The target is a STAS-like domain-containing protein from Pseudomonas.

Target sequence: MKPEKVFNVAEYTDTPIGRNSLDGPKNGADYRDNVVVPALVDYQTIKLDFSETIGTTPSFLEEIFGGIIRERILSPAELKRRVIVISKYESVKRNINKYIDEAAAKLN

Starting binder sequence: SGRVFTPAELEQVKARAIELAREVKRAHDAGDFKRAIAVIKEAIPLLADALDNDDPLIADMYQYGMNMLGELQQKYREQEAKRRRN

All structures and binding changes here are computed predictions, not measurements.

The first mutant is R22E+L72G, and its predicted effect is strongly negative. In the starting binder, R22 on helix 1 forms a salt bridge with target D14 and leans on target I54, while L72 on helix 3 rests against target Y89. Glutamate could repel D14 and glycine removes a hydrophobic side chain, but the mutant cannot be placed reliably, so both explanations are inferences. The starting binder remains the working design.

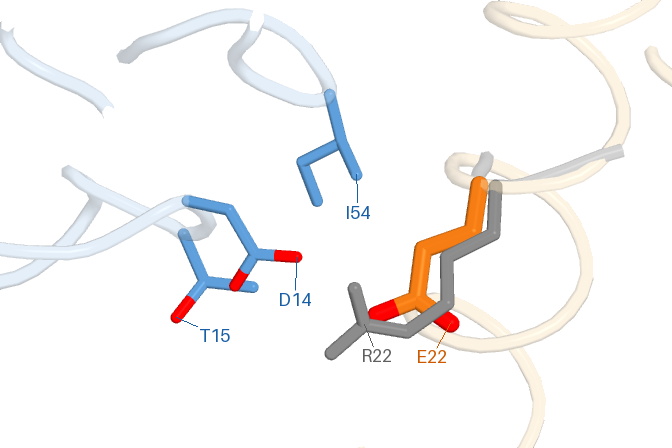
R22E laid onto the starting pose, with the old side chain gray, the new one orange, and target D14, T15 and I54 blue. Throughout, dashed lines are the polar contacts of just the one model drawn; some don't hold up in repeat predictions, and the text doesn't count them.

E71D has a large positive predicted effect and becomes the working design. On helix 3, aspartate keeps glutamate's contact with target Y89 and its hydrogen bonds to the E90 and S91 backbone and the S91 side chain. It also nestles against S91, while binder D60 gains packing with target S59. The shorter acid probably lets the helix sit closer.

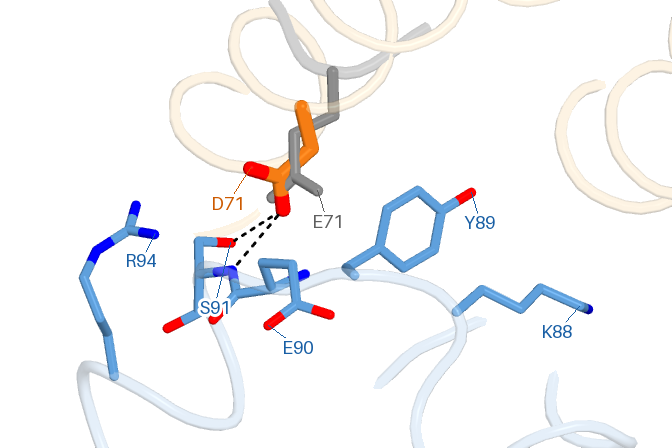
E71D beside target Y89, E90, S91 and R94.

For R22Q+H28N, the predicted effect is strongly negative. On helix 1, Q22 still touches target I54 but loses the salt bridge to D14. N28 trades histidine's packing against target K88 and Y89 for a hydrogen bond to Y89. Either loss could contribute.

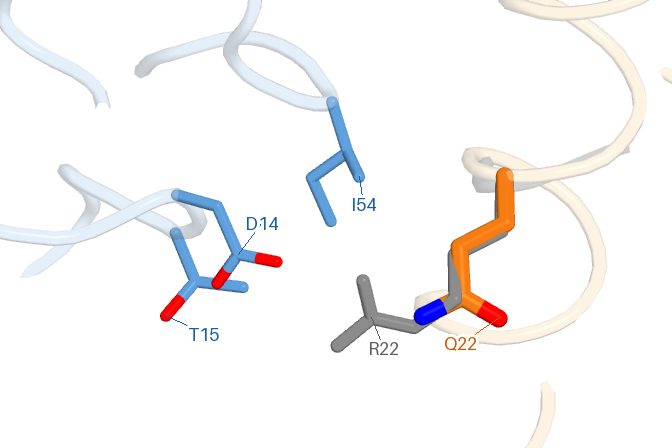
R22Q with target D14, T15 and I54.

I18M+Y64S+N67S gives a strongly positive predicted effect, and all three mutations enter the working design. M18 on helix 1 reaches target T15 as well as I54. On helix 3, S64 replaces tyrosine's packing against target G55 and T56 with a hydrogen bond to the T56 backbone, and S67 only grazes target S91 and N95. Removing the rigid ring may ease the fit against the target loop, though no mutation is isolated here. The gain comes despite losing the binder's R22 salt bridge and the bond from D71 to target E90.

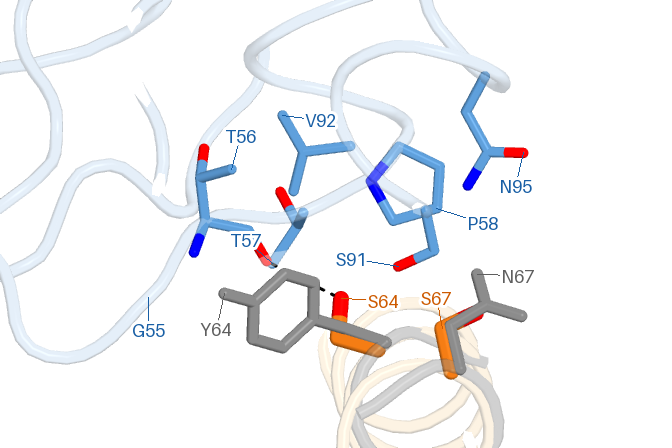
Y64S and N67S near target G55, T56, S91 and N95.

The predicted effect of D60L+Q63V+M68I is strongly negative. These helix 3 mutations leave no dependable model of the complex. In the working design, D60 hydrogen-bonds to the backbone and side chain of target S59, Q63 meets target P58, and M68 meets target Y89. Leucine cannot make aspartate's hydrogen bonds, which is one plausible cost.

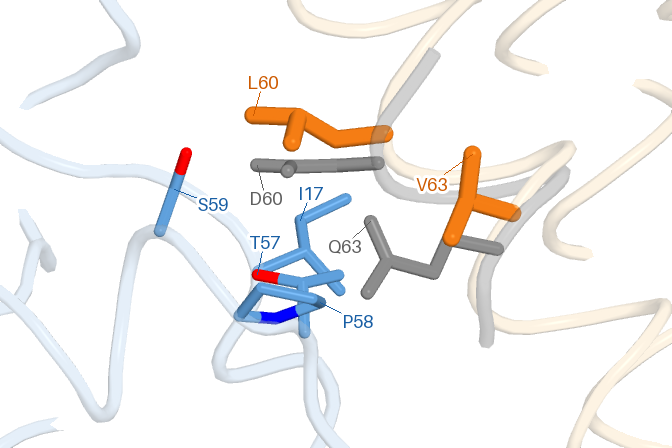
D60L and Q63V with target I17, T57, P58 and S59.

D60A alone has a negative predicted effect. Alanine gives up the hydrogen bonds to target S59 and only brushes the T57 to S59 stretch. New contacts elsewhere, including binder M18 and M61 against target I17, do not compensate. The aspartate's polar grip appears to matter in its own right.

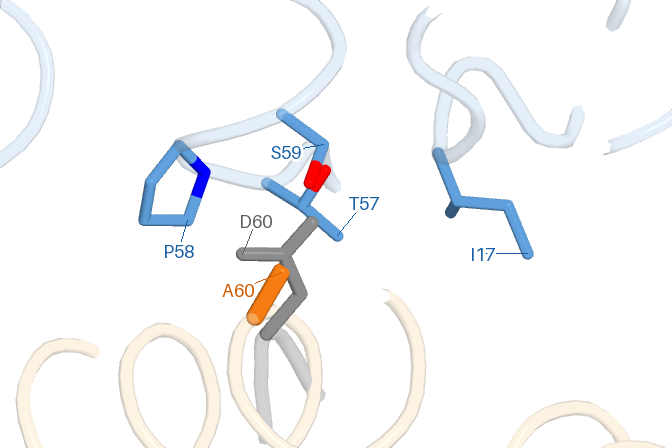
D60A facing target I17, T57, P58 and S59.

With M18I, the predicted effect is neutral, so the working design keeps M18. Isoleucine holds target I54 but lets go of T15, and binder R22 regains its salt bridge to target D14. This suggests the earlier triple mutant owes its gain mainly to Y64S, N67S or both.

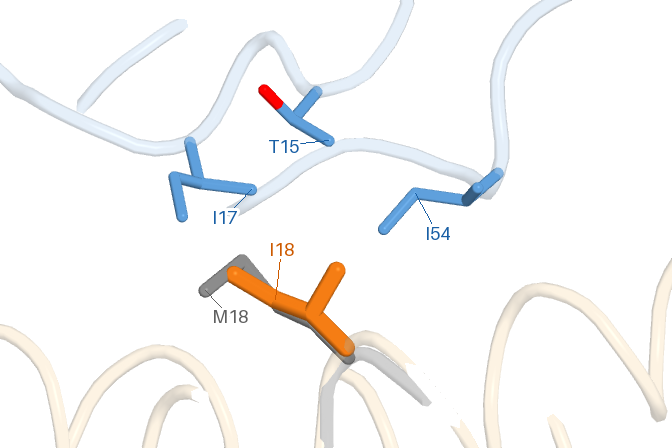
M18I near target T15, I17 and I54.

S67M leaves predicted binding about the same and is not carried forward. Methionine rests against target P58, whereas serine skims S91 and N95. Binder D60 meanwhile loses its own contact with P58 and gains a hydrogen bond to target T57, so contacts seem to be redistributed with little net benefit.

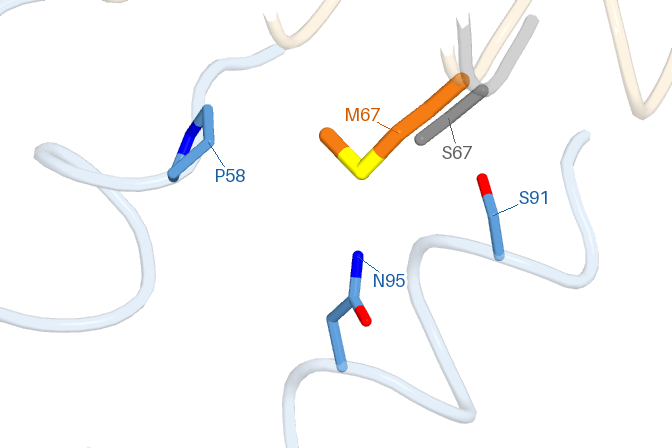
S67M among target P58, S91 and N95.

H28F+S64L+L72R produces a large negative predicted effect. F28 and R72 no longer hold target K88 and Y89, and L64 touches target I17 instead of bonding to the T56 backbone. The binder shifts, taking its M18 and A21 off target I54. With so much moving, no single mutation can take the blame.

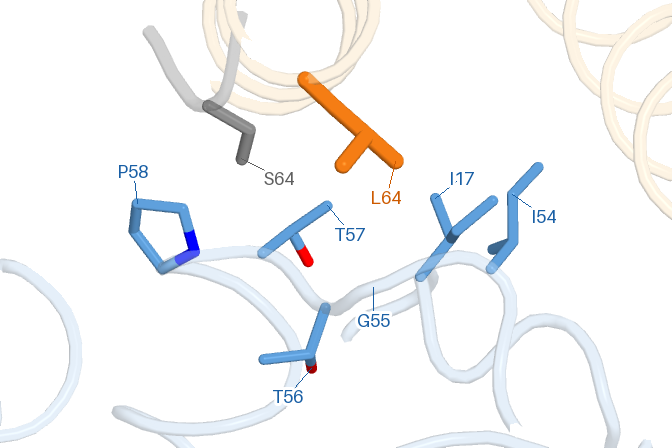
S64L with target I17 and the stretch from I54 to P58.

For M18Q+D60T+S64Q, the predicted effect is sharply negative. The mutations replace the binder's hydrophobic contact with target T15 and I54, its acid at target S59, and its hydroxyl at target T56. The mutant's placement is too uncertain to say what the new side chains do, though D60A makes the lost aspartate a likely contributor.

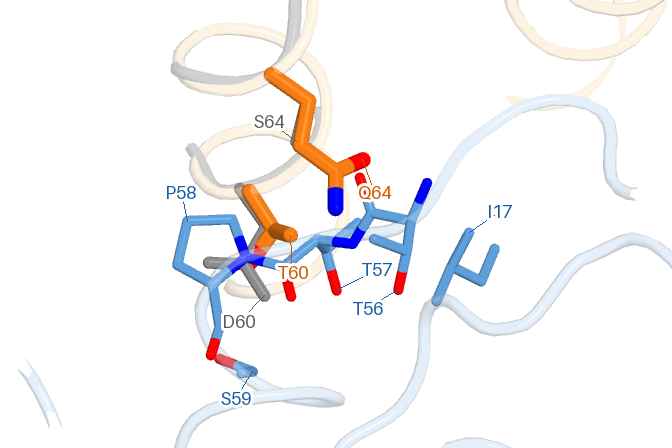
D60T and S64Q laid onto the working design's pose, near target T56, T57, P58 and S59.

H28Y is neutral in its predicted effect, and H28 stays. Tyrosine keeps the contact with target K88, adds one with Y89, and hydrogen-bonds to the K88 backbone. Binder K75 loses its own bond to that backbone, so the changes may cancel.

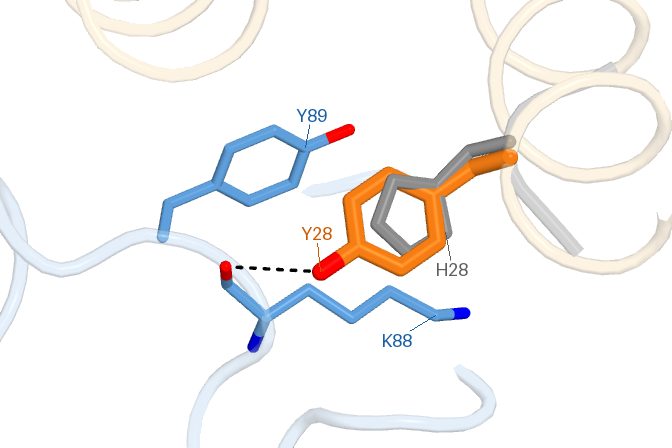
H28Y beside target K88 and Y89.

K25F+L72F has a strongly negative predicted effect. On helix 1, F25 still lies along target E52 and T53 but cannot form lysine's salt bridge with E52. It also reaches target I54, which binder A21 stops touching. F72 keeps leucine's contact with target Y89, so the contacts point more toward position 25, without isolating it.

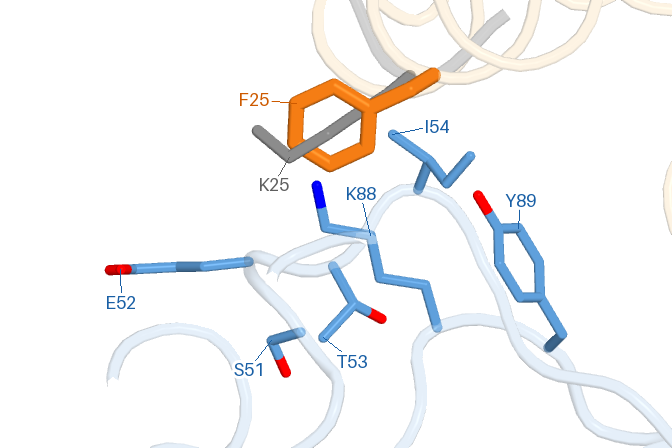
K25F near target E52, T53, I54 and K88.

The predicted effect of D71Y is strongly negative. In the working design, D71 sits against target Y89 and S91, hydrogen-bonds to S91 and forms a salt bridge with target R94. With tyrosine, no trustworthy binding arrangement emerges. A bulky, neutral ring probably cannot replace a compact acid at the start of this target helix.

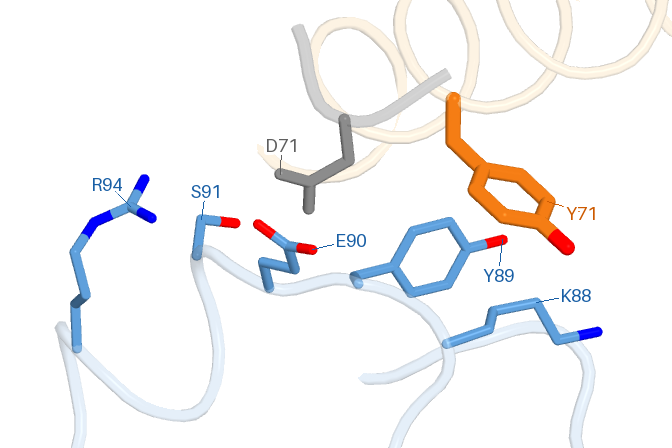
D71Y with target Y89, E90, S91 and R94.

D60E+Q63F brings a large negative predicted effect. E60 retains aspartate's contacts with target T57, P58 and S59, hydrogen bonds included, while F63 loses glutamine's hold on P58. That loss or strain in the longer acid may matter, but the contacts do not readily explain so large a drop.

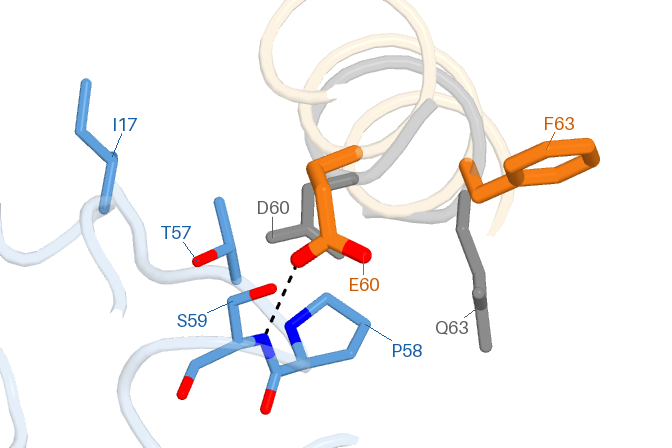
D60E and Q63F beside target I17, T57, P58 and S59.

For S64M+S67N, the predicted effect is positive, and this mutant becomes the working design. M64 exchanges serine's hydrogen bond for packing along target I54, G55, T56 and T57, while the restored N67 makes only glancing contacts. Binder D60 leaves target P58 but gains hydrogen bonds to T57 and the G18 backbone, and binder M61 meets target I17. Flexible methionine may follow the loop especially well, although the two mutations are not tested apart.

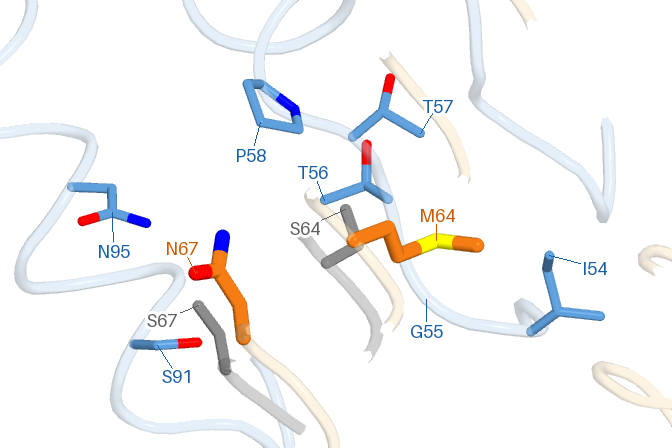
S64M and S67N with target I54 to P58, S91 and N95.

R22L+L57A+D71H has a strongly negative predicted effect. The binder adopts a different pose: L22 meets target I17 and D23 instead of pairing with D14, and A57 on helix 3 loses leucine's contact with I17. H71 leaves target Y89 and S91 for I54. Removing anchors on both helices plausibly undoes the original arrangement.

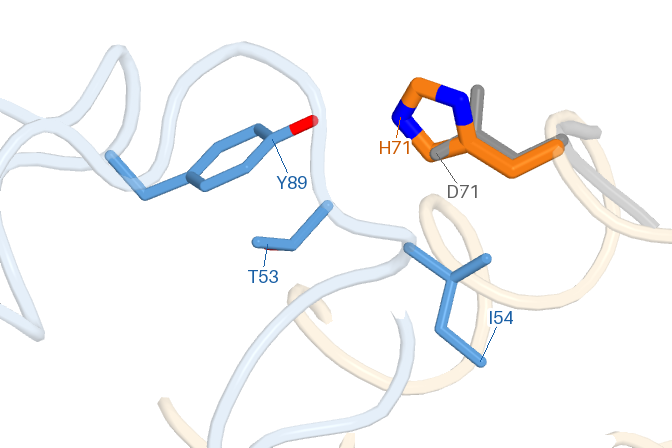
D71H with the old binder laid onto the new pose, near target T53, I54 and Y89.

With N67H+D71Y, the predicted effect is heavily negative. The complex cannot be modelled with confidence. Binder N67 has little contact to lose, whereas D71 supplies hydrogen bonds to target S91. Given its earlier result alone, D71Y could be enough to explain this one.

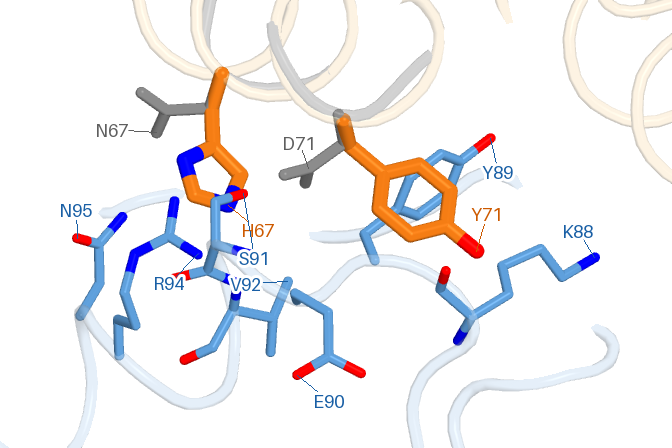
N67H and D71Y laid onto the working design's pose, near target Y89, S91, R94 and N95.

P56S+K75L makes essentially no predicted difference and is not kept. On helix 3, S56 turns proline's faint contact with target D23 into a hydrogen bond, while L75 gives up lysine's bond to the target K88 backbone. The two may offset each other, or both may matter little.

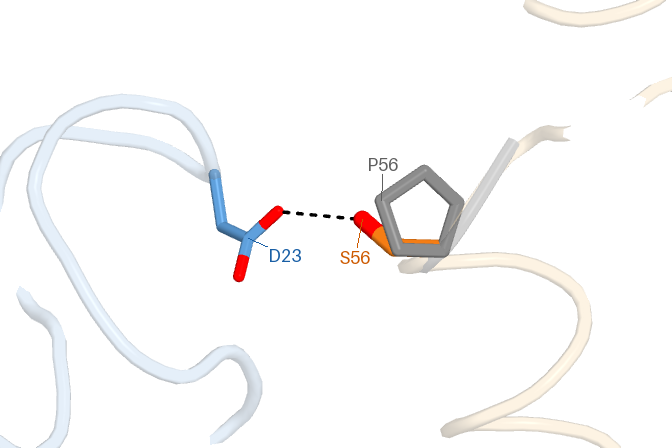
P56S beside target D23.

The predicted effect of A21Y+R22H+D71M is strongly negative. Y21 reaches target I17 as well as I54, H22 touches target T15 instead of pairing with D14, and M71 loses the hydrogen bonds to target S91. The binder shifts, and its K25 loses the salt bridge to target E52. Added bulk and lost polar anchors may both contribute.

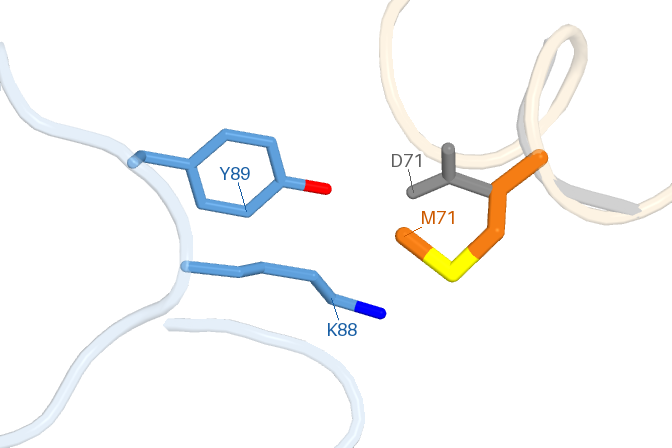
D71M with the old binder laid onto the new pose, near target K88 and Y89.

The best design overall is the working design reached with S64M+S67N, which differs from the start by I18M+Y64M+E71D. Its predicted binding is far better than the starting binder's, and its interface is modelled with confidence.

Final sequence: SGRVFTPAELEQVKARAMELAREVKRAHDAGDFKRAIAVIKEAIPLLADALDNDDPLIADMYQMGMNMLGDLQQKYREQEAKRRRN

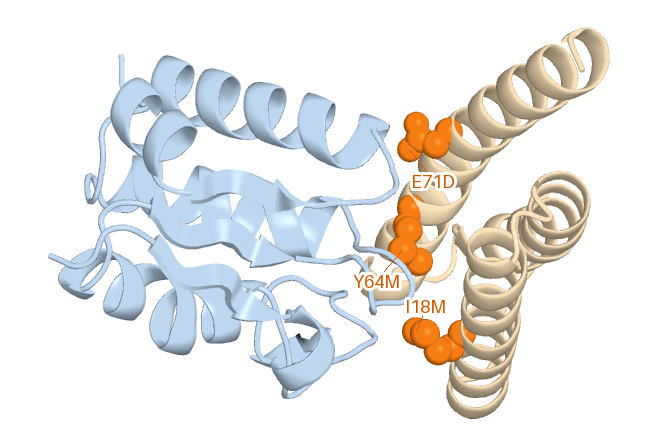
The final complex, with the target pale blue, the binder pale orange, and side chains that differ from the start as orange spheres.

The predictions favor a binder with two short acids on helix 3. D71 hydrogen-bonds to target S91, and D60 to target S59, T57 and G18. These have the clearest support from single mutations: aspartate far outranks glutamate and tyrosine at 71, and outranks alanine at 60. Between them, the best design lays a flexible, hydrophobic M64 along the target's I54 to T57 loop. Further hydrophobic contacts come from binder L57 and M61 at target I17, and from binder M68 and L72 at target Y89.

On helix 1, the favored pattern is methionine or isoleucine at 18 and a small A21 against target I54, with binder R22, K25 and D29 pairing with target D14, E52 and K88, respectively. The evidence here is softer, since A21, R22 and K25 change only alongside other mutations and D29 is never varied.

Binder positions 56, 67 and 75 tolerate some change, as does 28 with tyrosine, but an extra contact does not by itself improve predicted binding. The predictions argue against replacing either aspartate, especially with a bulky neutral residue, and against combinations that strip the positive charge from binder positions 22 or 25.